# Side-chain edits in a nanobody against an FCP1 homology domain

A loop isoleucine, contacted by a cluster of mostly aromatic binder side chains, marked the site on this target, an FCP1 homology domain-containing protein from Candidatus Thioglobus sp. All structures and binding outcomes came from computational models, and none was measured.

Target sequence: MGKVMHIYFDLDNTLIDEKGETVRPGIFELLDSFKDNGIKLSIWTASVRERAEPILGELKLRPYFSDVVYRDDYDPDATWGSSRPKDIRFGDGDMLIDDSHNHIDFVKSIGRKGFRITPYISFIDPNPDPTELEQIHTIVLPDVPFKIKRDPWIKRTFKTLFRKKKKLPLWIN

Starting nanobody: DVQLQESGGGLVQAGGSLRLSCAASGSLLDMDIVGWWRQAPGKEREFVARINLRDIIKLADSVKGRFTISIDSAENTLALQMNRLKPEDTAVYYCFAYKGRVYWGQGTQVTVSS

Predicted starting complex, target first:
Amino acid sequence: MGKVMHIYFDLDNTLIDEKGETVRPGIFELLDSFKDNGIKLSIWTASVRERAEPILGELKLRPYFSDVVYRDDYDPDATWGSSRPKDIRFGDGDMLIDDSHNHIDFVKSIGRKGFRITPYISFIDPNPDPTELEQIHTIVLPDVPFKIKRDPWIKRTFKTLFRKKKKLPLWIN
Amino acid sequence: DVQLQESGGGLVQAGGSLRLSCAASGSLLDMDIVGWWRQAPGKEREFVARINLRDIIKLADSVKGRFTISIDSAENTLALQMNRLKPEDTAVYYCFAYKGRVYWGQGTQVTVSS
């Protein structure tokens, strides 16, 4: 297994929350460091272009990624509840970051790196711990210092930050 | 379709302890996130604690150092040990689990008298 030079990210519950309204805290810091160090970034999502493309624009994620693979690109005939594996070899991907154990198990089975990240579900875990993002960074760039700030700013602005632009749903159901 | 059932709530004097338990019909170790929220009368719901898929624990600042969250894999229960309870901890406590969707318990009342 060689050096990681090209990373694929899942979109839903990996980069963004369950509703496509917020970006996982700390993700921009991670993406900035990867780009600054010459890592190619792509998205592979089971979401269709019509849904995902506007979200990427609105949340200002699109400029970080060289390419986006939408469901209609790799699994155009998929019906509800079924999808093909994310075979990142097609884009010369070295690593997949995804909240789905099935997709991570697949990329590992074909000899590529996979990091299964805790799903970002903002209404039950709105400010996820940045440790996983730091772990990903260490795997990709072990010689580059990287730390995401955790302390009073995050805790103090927790509810205010996530409610600033739009009320976040705090529904139990 | 996991079902969650809380127990262990009740009335306790300030400074006391309670242990909440959440029994699950499916394996808690297979869940991506498990945890507790609470809601006091007239207040918005409040995050209390969770364990993520990396076994990383997060506690709300208001309970840090006083509450402990854990999974008993033999009993397949999620526990919340609550020590040095304050009247501000009075609330209905809900356990939750996430895998593809969120599962909630019915809630258990905790009342802390001064």
């Amino acid at each position: 297994m060689g050096k990681v030079m090209h990373i694929y990210f899942d979109l839903d519950n990996t980069l963004i929350d369950e509703k496509g309204e917020t970006v996982r805290p700390g993700i921009f810091e991670l993406l900035d460091s990867f780009k600054d160090n010459g890592i190619k970034l792509s998205i592979w999502t089971a979401s269709v272009r019509e849904r995902a493309e506007p979200i990427l624009g609105e949340l200002k994620l699109r400029p970080y990624f060289s390419d986006v693979v939408y469901r209609d690109d790799y699994d155009p005939d998929a019906t509800w509840g079924s999808s093909r594996p994310k075979d990142i070899r097609f884009g010369d991907g070295d690593m997949l970051i995804d909240d789905s154990h099935n997709h991570i198990d697949f990329v590992k089975s074909i000899g590529r790196k996979g990091f299964r990240i805790t799903p970002y579900i903002s209404f039950i875990d709105p400010n996820p711990d940045p440790t996983e993002l730091e772990q990903i960074h260490t795997i990709v760039l072990p010689d580059v210092p990287f730390k995401i700030k955790r302390d009073p700013w995050i805790k103090r602005t927790f509810k205010t930050l996530f409610r600033k632009k739009k009320k976040l749903p705090l529904w139990i159901n | 379709d996991v079902q969650l059932q809380e127990s262990g709530g009740g009335l306790v004097q300030a400074g006391g302890s309670l242990r909440l338990s959440c029994a699950a019909s499916g394996s808690l170790l297979d869940m991506d996130i498990v945890g507790w929220w609470r809601q006091a009368p007239g207040k918005e719901r409040e995050f209390v604690a969770r364990i993520n898929l990396r076994d990383i624990i997060k506690l709300a600042d208001s309970v840090k150092g006083r509450f402990t969250i854990s999974i008993d894999s033999a009993e397949n229960t999620l526990a919340l040990q609550m020590n040095r309870l304050k009247p501000e901890d009075t609330a209905v406590y809900y356990c939750f689990a996430y895998k593809g969707r969120v599962y909630w318990g019915q809630g258990t009342q905790v009342t802390v008298s001064s």

Residues were numbered sequentially along each chain, without an antibody numbering scheme. Every edit was made to the current lead, initially the starting nanobody.

## Step 1: R50→D, L53→V and Y98→G

In CDR2, R50 formed a salt bridge with target D125, while L53 lay against target R116 and T118. In CDR3, Y98 covered target P119, I121 and I124. Relative to the current lead, predicted binding was far worse, and no reliable pose emerged. Charge repulsion at D125 or lost hydrophobic contact could have contributed.

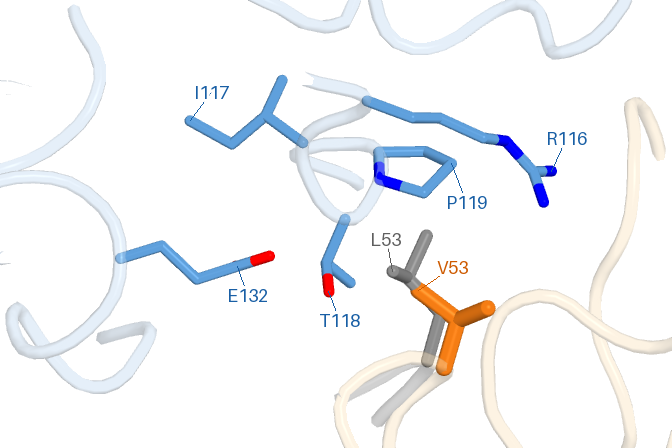
L53→V, laid onto the earlier pose, near R116 and T118, with the old side chain gray, the new one orange and target residues blue. The close-ups each come from a single predicted structure, whose polar contacts are dashed; the text counts only contacts that most of the models share.

## Step 2: L53→N

Besides its packing, L53 made a backbone hydrogen bond to target T118. Under this edit, predicted affinity fell sharply, and the binder could not be placed with confidence. Asparagine is close to leucine in size but polar, which suggested that nonpolar packing mattered here.

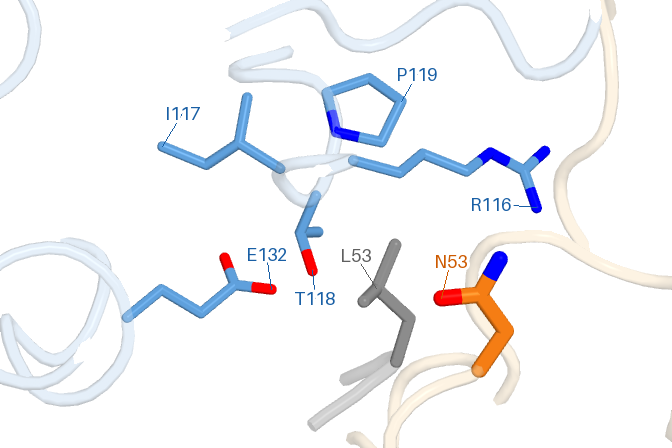
L53→N near target R116, T118 and P119.

## Step 3: I56→E, Y98→W and V102→T

I56 in CDR2 touched target D129 and T131. In CDR3, Y98 met target P119, I121 and I124, and V102 met F123 and I124. The modelled mutant looked like a large step backward and lacked a dependable pose. Glutamate may have repelled D129, although the three effects could not be separated.

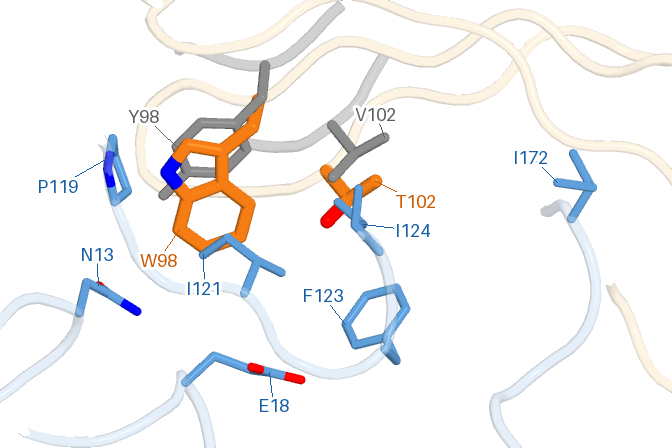
Y98→W and V102→T near target I121, F123 and I124.

## Step 4: N52→R, L53→Y and R54→Y

Within CDR2, N52 touched target T118, L53 touched R116 and T118, and R54 formed a salt bridge with E132. Following these edits, the binder was expected to bind much less tightly. Its placement was uncertain, possibly because three bulky neighbors crowded the loop.

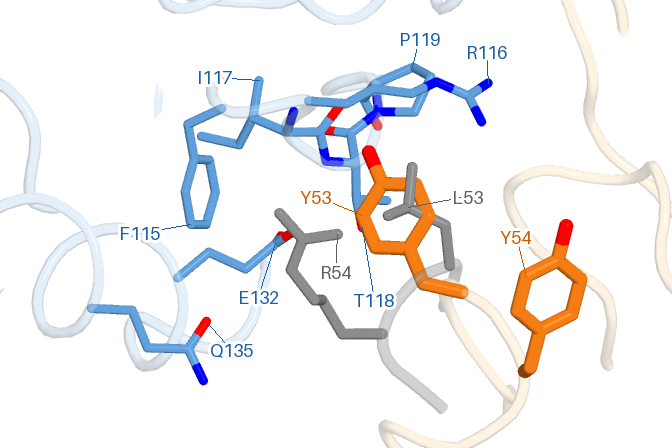
R54→Y and L53→Y, laid onto the earlier pose, near target R116, T118 and E132.

## Step 5: D32→N, N52→S and F96→R

D32 in CDR1 paired with target R116, N52 touched T118, and F96 in CDR3 rested on I124. In this variant, the predicted hold on the target was far weaker, with no convincing pose. Losing a salt bridge and putting a charge beside I124 were both plausible causes.

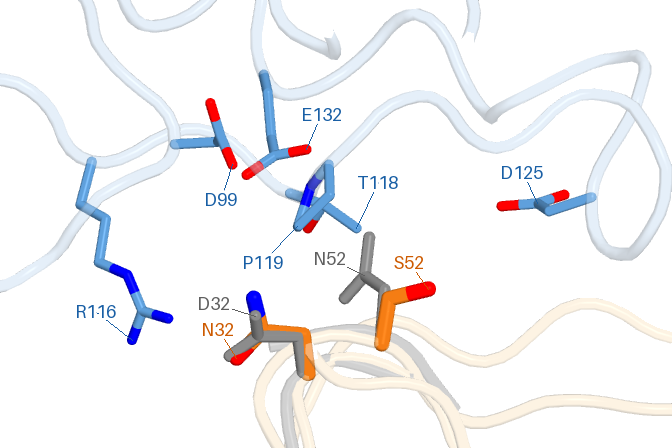
D32→N and N52→S, laid onto the earlier pose, near target R116 and T118.

## Step 6: D32→N

D32 packed against target P119 alongside its salt bridge to R116. Relative to the current lead, the single mutant was predicted to bind far worse, and its pose was unresolved. Asparagine preserves the shape of aspartate, so the missing charge was the likely cause.

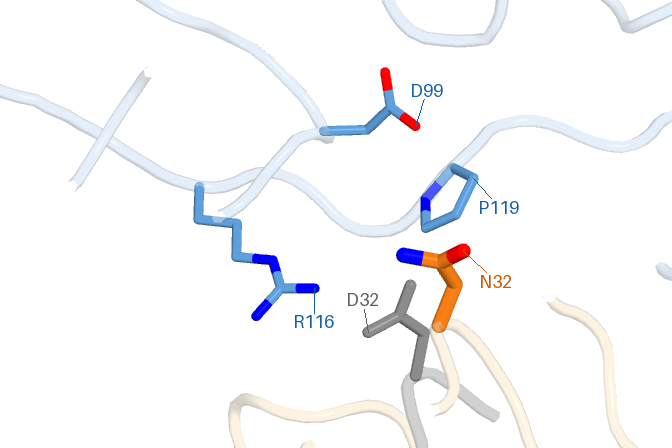
D32→N near target R116 and P119.

## Step 7: L53→F

L53 sat against target R116 and T118. With phenylalanine there, computed affinity dropped steeply, and no trustworthy pose was found. Hydrophobicity alone appeared insufficient, since a flat ring may not fit where branched leucine did.

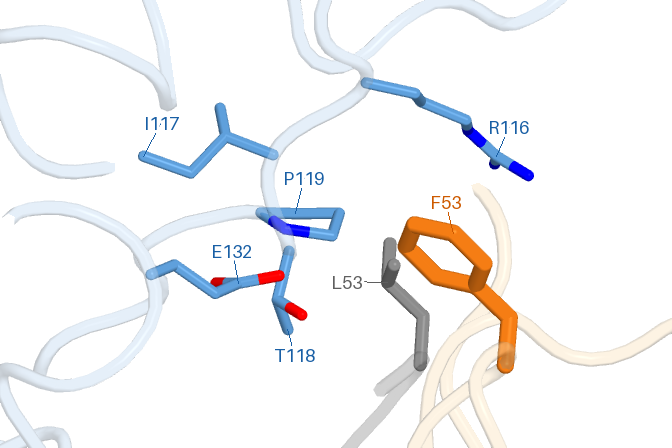
L53→F near target R116, I117 and T118.

## Step 8: F96→Y

F96 packed against target I124. The tyrosine mutant looked like a major setback in the predictions and had no well-defined pose. The added hydroxyl may have lacked room or a polar partner, but the contacts did not establish this.

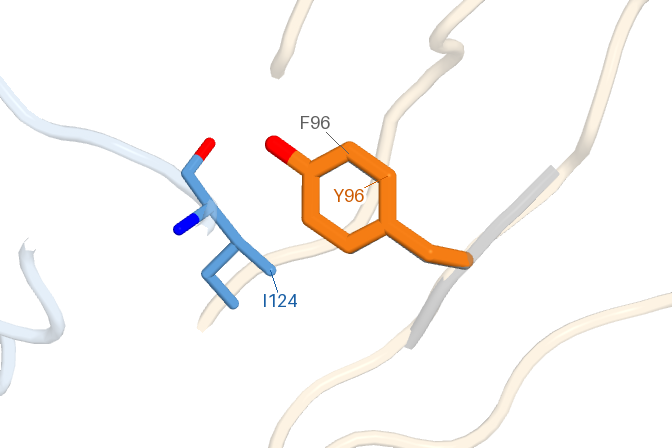
F96→Y, laid onto the earlier pose, beside target I124.

## Step 9: R54→N

R54 packed against target F115 and E132, formed a salt bridge with E132, and hydrogen-bonded to the R116 backbone. Following the edit, the binder was predicted to bind more tightly, and this variant became the current lead.

The pose shifted. N54 kept the backbone bond to R116 and both touched and hydrogen-bonded to E132, which binder I56 now also contacted. The shorter amide may have let CDR2 seat better while still satisfying its polar partners, making the salt bridge dispensable.

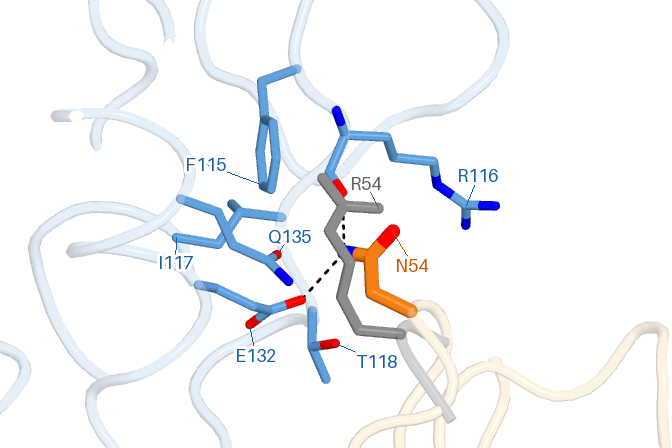
R54→N near target F115, R116 and E132.

## Step 10: D32→N

In the current lead, now carrying N54, D32 still met target R116 and P119. The variant's modelled hold was much weaker, and its pose was unreliable. The charge pair apparently remained important after the shift.

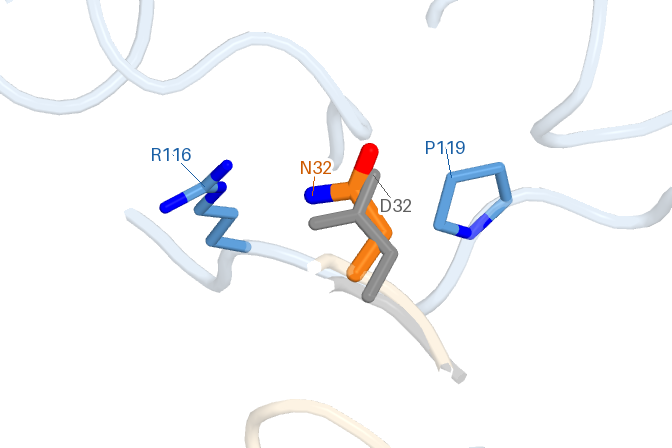
D32→N beside target R116 and P119.

## Step 11: V102→A

V102 packed against target F123 and I124. Relative to the current lead, the alanine variant was predicted to bind far worse. The pose moved, and A102 made no consistent target contact. Lost packing may have contributed, but the shift prevented a purely local explanation.

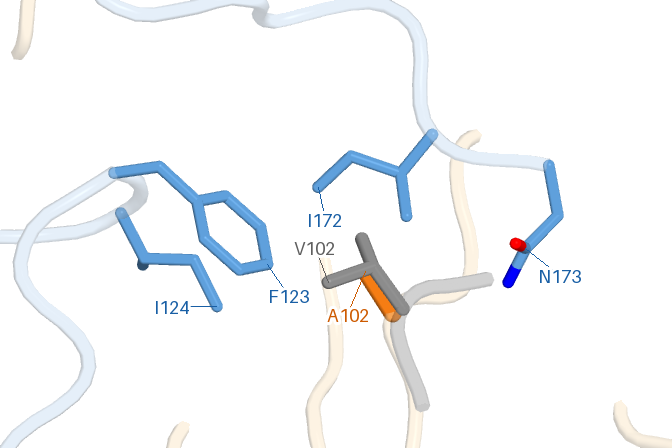
V102→A near target F123 and I124.

## Step 12: L53→Y

L53 now contacted target I117 as well as R116 and T118. Under this edit, predicted affinity declined heavily, with no credible pose. As with phenylalanine, the ring probably fitted poorly against this stretch of the target.

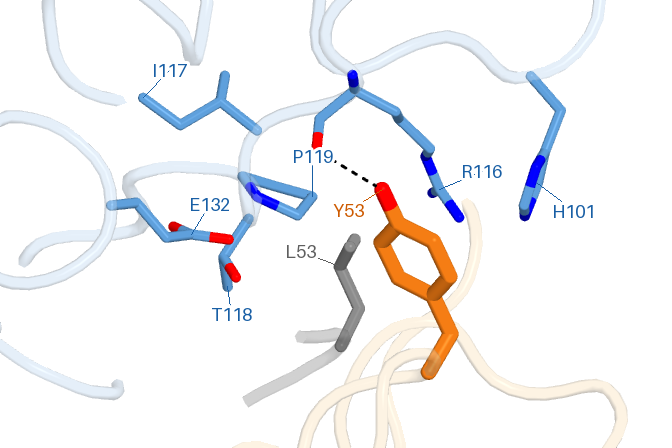
L53→Y near target R116, I117 and T118.

## Step 13: Y98→W

Y98 lay across target P119, I121 and I124. The tryptophan mutant looked much worse in the model and could not be reliably positioned. The larger indole may have been too broad for this nonpolar patch.

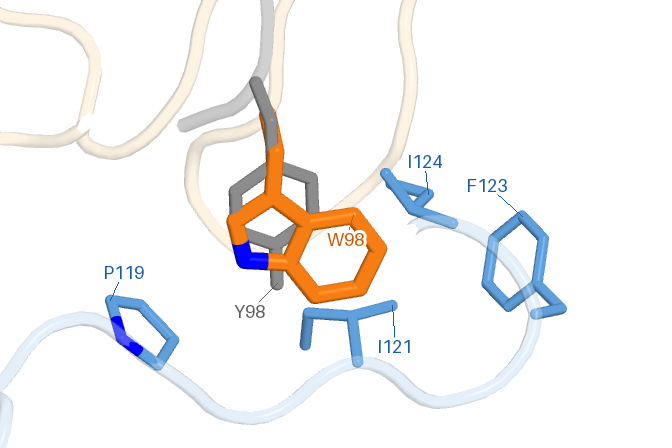
Y98→W near target P119, I121 and I124.

## Step 14: N54→D

N54 hydrogen-bonded to target E132 and the R116 backbone. Following the edit, far looser binding was expected, and the pose was indeterminate. Unlike arginine and asparagine, aspartate has no side-chain hydrogen-bond donor, and its charge probably repelled E132.

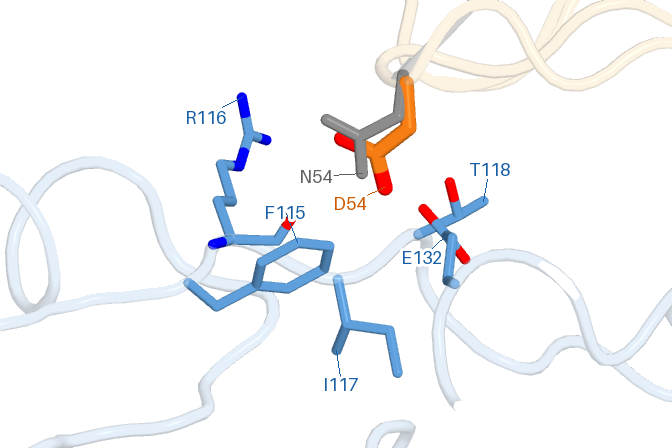
N54→D, laid onto the earlier pose, near target R116 and E132.

## Step 15: N54→P

N54 packed against target E132 while bonding to it and to the R116 backbone. In the proline variant, the computed hold was far weaker, and no clear pose formed. Proline cannot donate hydrogen bonds and may also have distorted CDR2.

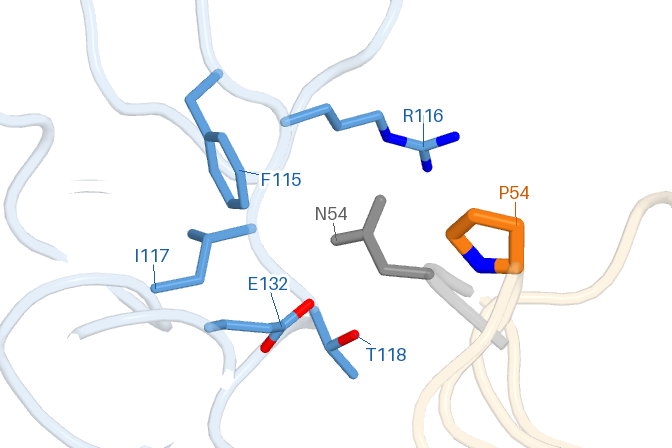
N54→P, laid onto the earlier pose, near target F115, R116 and E132.

## Step 16: R50→L, N52→G and V102→S

R50 formed a salt bridge with target D125, N52 packed against and hydrogen-bonded to T118, and V102 contacted F123 and I124. Relative to the current lead, the variant was predicted to bind far better, and all three edits were kept.

L50 packed against D125, while G52 only grazed T118 and S102 only brushed F123. The pose shifted, bringing binder I33 onto target I124. Binder N54 gained packing against F115 and a hydrogen bond from its backbone to Q135. Smaller side chains may together have allowed closer seating, but no edit could be credited alone. The contrast with V102→A suggested that the effect of shrinking position 102 depended on the replacement or its accompanying edits.

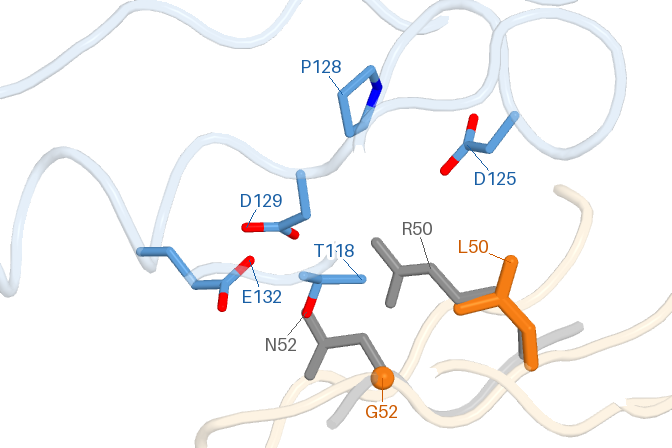
R50→L and N52→G near target T118 and D125.

## Final design

The best design carried R50→L, N52→G, R54→N and V102→S. It had a confidently modelled interface and was predicted to bind far better than the start.

Final nanobody: DVQLQESGGGLVQAGGSLRLSCAASGSLLDMDIVGWWRQAPGKEREFVALIGLNDIIKLADSVKGRFTISIDSAENTLALQMNRLKPEDTAVYYCFAYKGRSYWGQGTQVTVSS

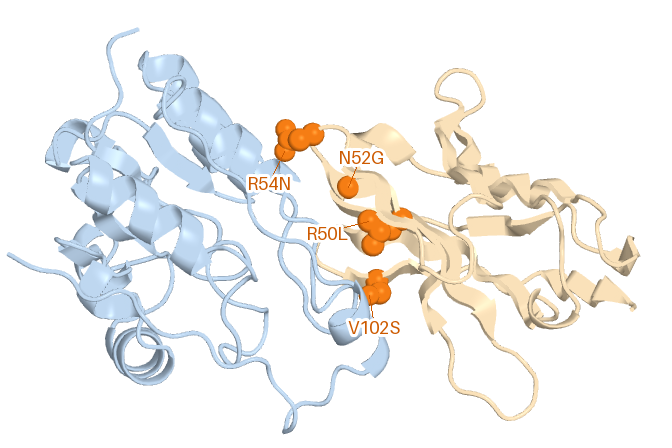
The whole final complex, with the target pale blue, the binder pale orange and side chains that differ from the start as orange spheres.

## What the target wants from a binder

The predictions favored hydrophobic cover of target I124, supplied by binder I33, W37, F96 and Y98. At target R116 and T118, they favored a negative charge at binder position 32 and leucine at 53. Position 54 was best served by a short, neutral hydrogen-bond donor facing target E132 and the R116 backbone.

L50, G52 and S102 were favored as a set. In that pose, binder K58 supplied the salt bridge to target D125, and framework D61 paired with target R156. Binder K99 lay near the like-charged target R116, an untested potential liability.

The predictions argued against neutralizing D32, putting asparagine or an aromatic ring at 53, and placing aspartate or proline at 54. They also disfavored enlarging the rings at 96 or 98, or trimming V102 to alanine on its own.